The target is a TfoX N-terminal domain-containing protein from Comamonadaceae.

Target sequence: MPARPLSDEALQLAAAVRDALAHRGDVEERTLFGCLAFMVDGKLCLGVKGDELLVRLPPQRHAEFQERQGAREMSPTGKMPGYFWVEPDGYATRTQWEAWLHEALAFNPLARATPARRQRPGARDAEV

Starting nanobody, numbered sequentially along the chain: QVQLVETGGGSVQAGDSLTLSCAASERISSIYAMGWYRQVPGKEREPVAALAVLTGSGNYADSVEGRFTISRDNAKNTMYLRMSSLKPEDTAVYYCAADFPIRSNGQYLYWGQGTQVTVSS

The two are predicted to dock like this:
Amino acid sequence: MPARPLSDEALQLAAAVRDALAHRGDVEERTLFGCLAFMVDGKLCLGVKGDELLVRLPPQRHAEFQERQGAREMSPTGKMPGYFWVEPDGYATRTQWEAWLHEALAFNPLARATPARRQRPGARDAEV
Amino acid sequence: QVQLVETGGGSVQAGDSLTLSCAASERISSIYAMGWYRQVPGKEREPVAALAVLTGSGNYADSVEGRFTISRDNAKNTMYLRMSSLKPEDTAVYYCAADFPIRSNGQYLYWGQGTQVTVSS
Repeated sequence: MPARPLSDEALQLAAAVRDALAHRGDVEERTLFGCLAFMVDGKLCLGVKGDELLVRLPPQRHAEFQERQGAREMSPTGKMPGYFWVEPDGYATRTQWEAWLHEALAFNPLARATPARRQRPGARDAEV
Repeated sequence: QVQLVETGGGSVQAGDSLTLSCAASERISSIYAMGWYRQVPGKEREPVAALAVLTGSGNYADSVEGRFTISRDNAKNTMYLRMSSLKPEDTAVYYCAADFPIRSNGQYLYWGQGTQVTVSS
């Protein structure tokens, strides 16, 4: 399958996220269907798709974040509360940018594991 | 170098309230996030509450939602955890922690020394 390069906007936004997380030793990057995901402490925290920032925020405060400039919920059916895409006009100022980072990083320790990895015994070989 | 000092722990009875304090040696406005963790001997530390420092927003583990409140006072450079309706299950050593940008050595989460909270039935 052909690799899909990130757009120039995505590369710039990813660089900004990397810079904001540069002090952390527990960040891993994953590519998920054209979205560059930043895993912090093994849990999805932030992401980049095109010029949009993905933020993972407290589900209990979903309605609050839905009202912020440039934010739209990731799942229109409501199945992923707390996940938002943020357009450039929602992170255009330093204050806006830092607010999203602070909220995502503050929530991250409390977040449930994503992708919902569970402790598993070794692969279950078929017992026949 | 960031230092965090917890105070306010002690022994109380179930149903009582207690407030923990975490004084920081550096301005907390430089910190991305602060929080409280707790640890019962033989178990891993677990997150209890977290504060997005710029916005002042508090977030909570399910086990304490509705009972605990995280807050801060920027002028005193101090974070608080107000714990109400305490249960014996809340007995633990409580640690404050900060996600503070560092300039060297790779340390990114700073921890206090811990304060014991004991809740008797």

Every structure and binding outcome here comes from computation, not from measurement.

What's the verdict on Y32V+A50E+S57W? In the starting nanobody, Tyr32 of CDR1 lies against the target's His23, His102 and Leu105. In CDR2, Ala50 touches target Ala106, and Ser57 hydrogen-bonds to Arg61 and Glu103. The prediction is very unfavourable, with much weaker binding. No reliable pose emerges, so the lost ring, added charge and added bulk all remain suspects.

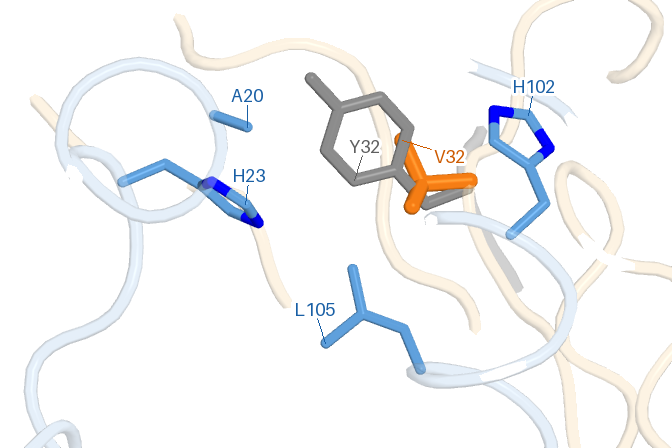
Y32V overlaid on the parent's pose near Ala20, His23, His102 and Leu105, with the old side chain gray, the new one orange and target residues blue. Each close-up shows one of several predicted models, with close polar atoms joined by dashes; the text follows the consensus of the predictions, so the two can differ.

Is D99M affinity-enhancing, affinity-reducing or neutral? This CDR3 aspartate hydrogen-bonds to the target's His23 and forms a salt bridge with Arg24. The mutation is predicted to reduce affinity sharply. Methionine reaches target Leu105, but that greasy contact apparently cannot replace a charge matched to the basic loop.

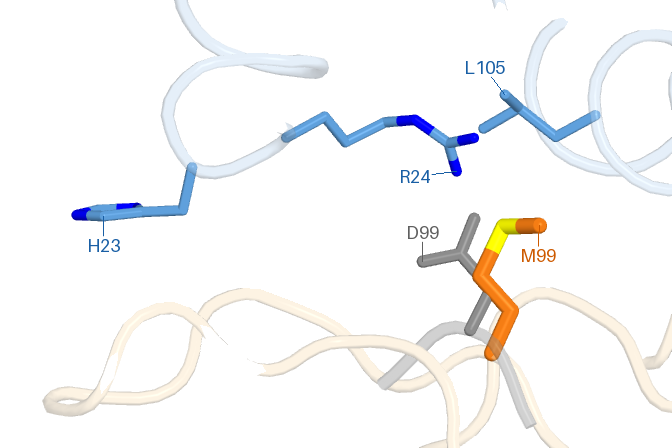
D99M with target His23, Arg24 and Leu105.

How does binding fare with L54I+N59Y, both in CDR2? Leu54 rests on the target's helix at Glu98, Ala99 and His102, while Asn59 touches Pro58 and hydrogen-bonds to Arg61. Favourably: predicted binding is stronger, and this design becomes the parent. Ile54 keeps Glu98 and His102, and Tyr59 spreads across target Pro58, Arg61, Glu103, Ala106 and Phe107. The ring plausibly fills space that asparagine left open, though this round alone cannot divide the credit.

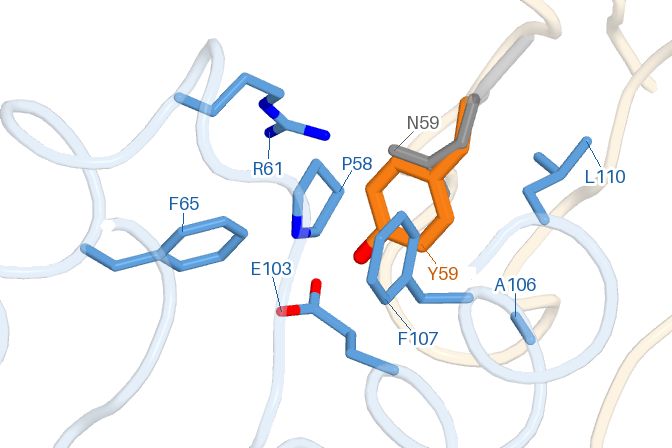
N59Y among target Pro58, Arg61, Phe65, Glu103, Ala106, Phe107 and Leu110.

How would I54R+Y108D change the interaction? Ile54 touches the target's Glu98 and His102, and Tyr108 of CDR3 covers the loop from His23 to Asp26, hydrogen-bonding to Asp26. The pair is expected to weaken it. Arg54 gains a salt bridge with Glu98, but Asp108 covers less of the loop and puts a negative charge beside Asp26. Repulsion and lost packing may outweigh the new bridge.

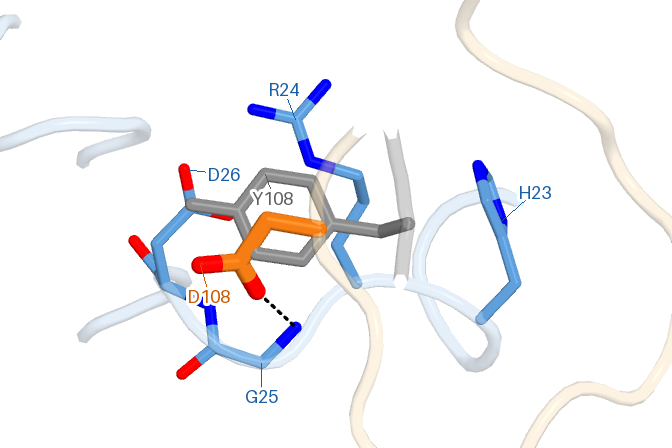
Y108D beside target His23, Arg24, Gly25 and Asp26.

Does G58A+Y59N+F100Y damage binding? The binder's Gly58 and Phe100 only graze target Arg61 and His23, respectively, while Tyr59 has its broad patch. It does, and predicted binding suffers badly. Ala58 makes no lasting contact, Tyr100 still skims His23, and Asn59 retreats to Pro58 and Arg61. Losing the ring at 59 is a likely cause, though the other mutations may contribute.

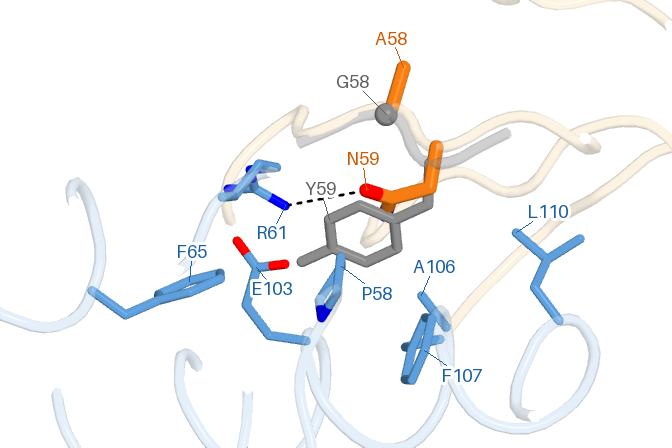
Y59N and G58A near target Pro58, Arg61, Glu103, Ala106 and Phe107.

What's the verdict on Y32D+I102Y? Tyr32 sits against the target's His23, His102 and Leu105, whereas the binder's Ile102 in CDR3 has no steady contact. Very unfavourable, with far weaker predicted binding. The complex has no dependable pose. Aspartate seems a poor substitute for a ring beside leucine, but its effect cannot be separated from that of Tyr102.

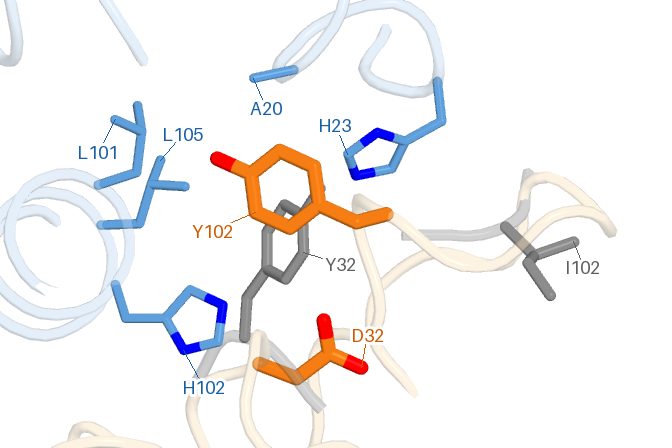
Y32D and I102Y with target Ala20, His23, Leu101, His102 and Leu105.

Where does Y59K fall: enhancing, reducing or neutral? Tyr59 spans the target's Pro58, Arg61, Glu103, Ala106 and Phe107. Lysine is strongly affinity-reducing in the prediction, and no convincing pose remains. This single mutation shows that the position matters. A flexible, charged chain probably suits the largely nonpolar patch poorly, especially near Arg61.

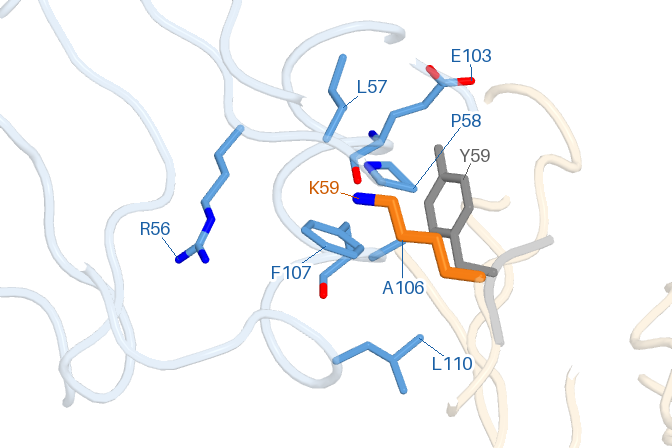
Y59K overlaid on the parent's pose near target Pro58, Glu103, Ala106 and Phe107.

How does binding fare with Y32F+R103S+Y108H? Tyr32 meets the target's His23, His102 and Leu105. In CDR3, Arg103 leans on His23 and Tyr108 covers His23 through Asp26. Unfavourably: computed binding is weaker. Phe32 keeps the same partners, but Ser103 hardly reaches His23, and His108 holds only Arg24 and Asp26. Thinner coverage of the loop is a reasonable explanation.

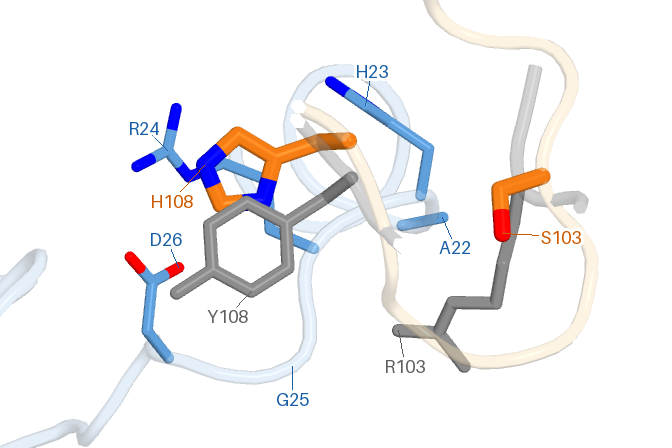
Y108H and R103S along target Ala22, His23, Arg24, Gly25 and Asp26.

How would I54L change the interaction? Ile54 touches target Glu98 and His102, and this mutation restores the starting residue. It likely wouldn't change predicted binding, and the parent keeps isoleucine. Leucine regains target Ala99 to no clear benefit. Since this variant differs from the start only by N59Y, the earlier gain can be traced to Tyr59.

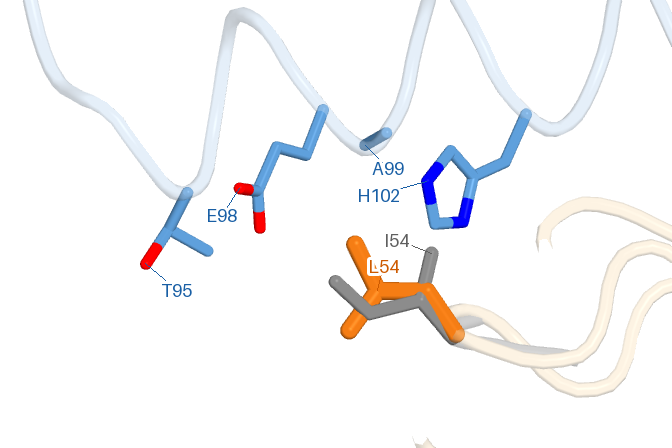
I54L with target Thr95, Glu98, Ala99 and His102.

Does Y32N+T55P+Y108F harm binding? Tyr32 contacts the target's His23, His102 and Leu105, and Tyr108 lines the His23 loop. Thr55 of CDR2 touches Ala99 and hydrogen-bonds to Glu103. It does, with a steep predicted loss and no trustworthy pose. A ring and the hydrogen-bonding groups at 55 and 108 vanish together, and proline may distort CDR2, so no single cause stands out.

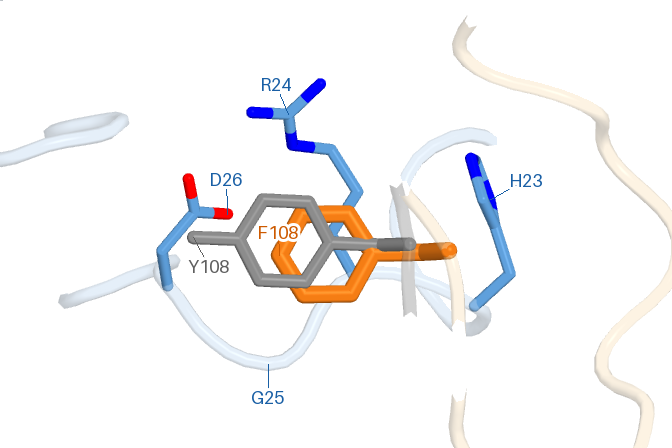
Y108F beside target His23, Arg24, Gly25 and Asp26.

What's the verdict on A33L+D99T+P101L? Ala33 of CDR1 sits against target Ala106. In CDR3, Asp99 binds His23 and Arg24, and Pro101 brushes His23. Very unfavourable: modelled binding is much weaker, and the pose is uncertain. Removing the charge at 99 echoes D99M, although leucine at 33 could also crowd the helix.

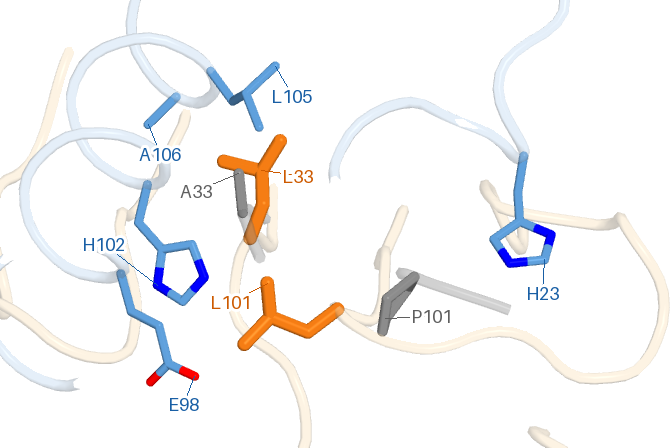
A33L and P101L near target His23, Glu98, His102, Leu105 and Ala106.

Would Y108S+L109F enhance affinity, reduce it or leave it alone? Tyr108 runs along the target's His23 to Asp26, and its CDR3 neighbour Leu109 just reaches Arg24. The pair is predicted to reduce it. Ser108 contacts only His23, hydrogen-bonding to its backbone, and Phe109 finds no stable partner. Again, a smaller residue at 108 accompanies a loss, suggesting that the loop favours broad coverage.

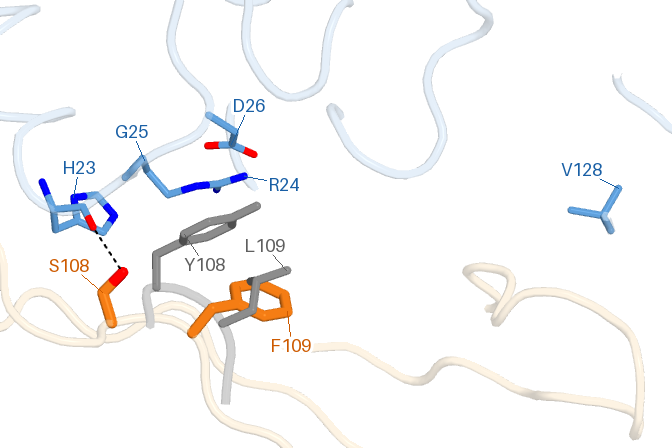
Y108S and L109F with target His23, Arg24, Gly25, Asp26 and Val128.

How does binding fare with P101K? Pro101 in CDR3 makes only glancing contact with the target's His23. Favourably: predicted binding is stronger, and Lys101 joins the parent. The lysine merely grazes His23 and His102, so its own contacts don't explain the gain. Elsewhere, the binder's Tyr32 gains hydrogen bonds with target Ala20 and His102, and Asp99 settles against His23, though some other contacts are lost. Removing proline may let the loops seat better.

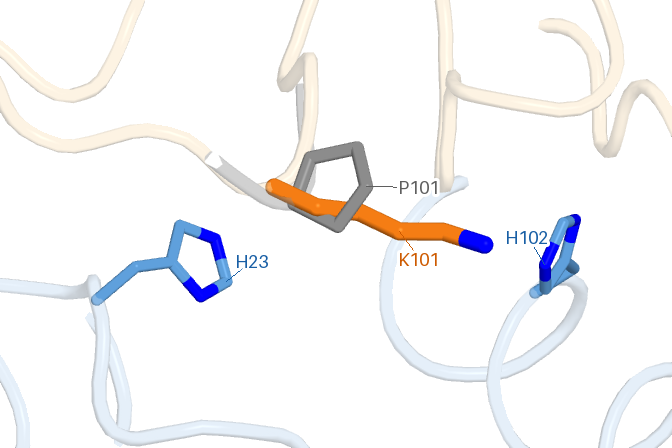
P101K near target His23 and His102.

How would A52K+I54Y+S57R in CDR2 change the interaction? Ala52 touches the target's Glu103, Ser57 hydrogen-bonds to it, and Ile54 rests on Glu98 and His102. They would weaken it greatly, by the prediction, leaving no credible pose. Positive charges near Glu103 look attractive on paper, but these larger side chains may not fit so close to the helix.

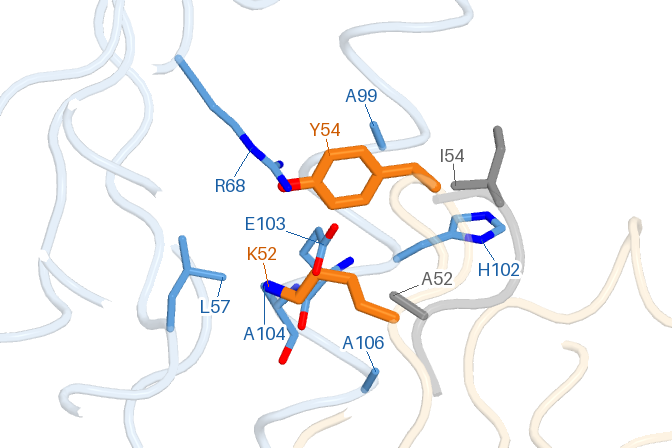
I54Y and A52K overlaid on the parent's pose near target Ala99, His102, Glu103 and Ala106.

Does I54Q damage binding? Ile54 still sits on the target's Glu98 and His102. It doesn't: predicted binding is stable, and the parent stays as it is. Gln54 keeps both partners and adds Ala99, along with hydrogen bonds involving Thr95 and His102. The site appears to accept polar and nonpolar side chains of moderate size, and extra hydrogen bonds need not bring a gain.

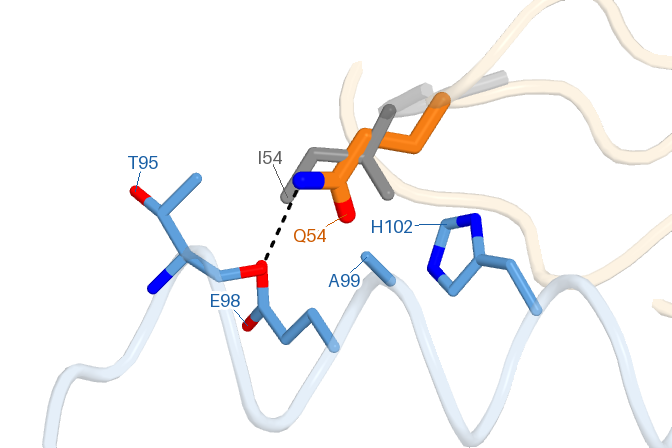
I54Q with target Thr95, Glu98, Ala99 and His102.

What's the verdict on Y32H? Tyr32 now touches the target's Ala20, His23, His102 and Leu105, with hydrogen bonds involving Ala20 and His102. Neutral: computed binding is about the same, and the parent retains tyrosine. His32 gives up Ala20 and His23 but keeps His102 and Leu105. A flat ring against those two helix residues may be the main requirement.

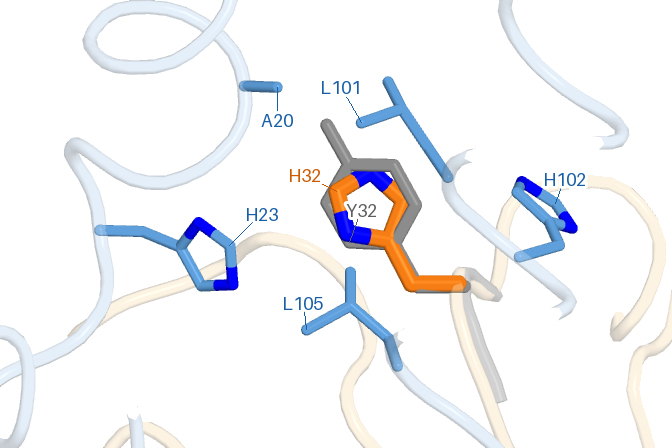
Y32H among target Ala20, His23, Leu101, His102 and Leu105.

Is S30N+I31S+I54L enhancing, reducing or neutral? In CDR1, Ser30 has no steady contact and Ile31 skims the target's His102, while Ile54 touches Glu98 and His102. The set is predicted to enhance affinity, and it is carried forward. Asn30 stays clear of the target, Ser31 makes a backbone hydrogen bond with His102, and Leu54 regains Ala99. The binder's Tyr32 also reaches Leu101, and Lys101 forms a salt bridge with Glu98. I54L was neutral in an earlier parent, which hints at the CDR1 mutations, but none is isolated here.

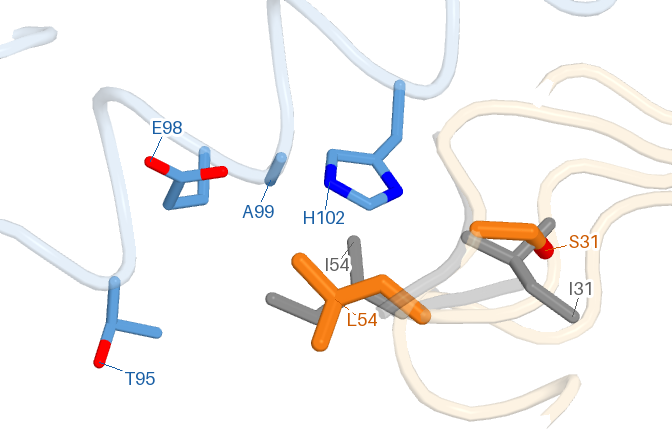
I54L and I31S near target Thr95, Glu98, Ala99 and His102.

That design, S30N+I31S+N59Y+P101K relative to the start, is the best overall. Its predicted binding is far stronger, and its interface is modelled with confidence.

Final sequence: QVQLVETGGGSVQAGDSLTLSCAASERISNSYAMGWYRQVPGKEREPVAALAVLTGSGYYADSVEGRFTISRDNAKNTMYLRMSSLKPEDTAVYYCAADFKIRSNGQYLYWGQGTQVTVSS

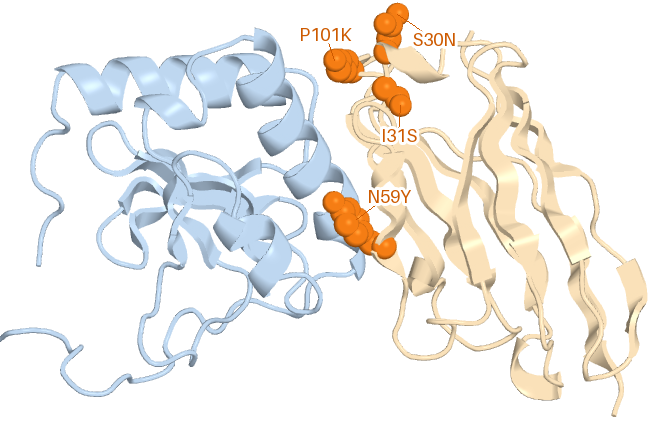
The whole final complex, with the target pale blue, the binder pale orange and side chains that differ from the start as orange spheres.

The predictions favour a binder that grips both the target's helix from Glu98 to Phe107 and its loop from His23 to Asp26. The clearest preferences are tyrosine at binder position 59, over target Pro58, Ala106 and Phe107, and aspartate at 99, facing His23 and Arg24. Lysine beats proline at 101 and can pair with target Glu98.

Position 32 appears to want a ring against target His102 and Leu105, with histidine serving as well as tyrosine. Position 54 accepts leucine, isoleucine or glutamine. Evidence from combined mutations also favours Tyr108 and Arg103 along the target's loop, Asn30 with Ser31 in CDR1, and small residues at 33, 50, 52, 55 and 57, with Thr55 and Ser57 hydrogen-bonding to target Glu103.

The predictions argue against lysine at 59 and against giving up the charge at 99. More tentatively, they discourage removing the ring at 32, shrinking the side chain at 108, placing an acid beside target Asp26, or crowding the helix with bulky CDR2 residues.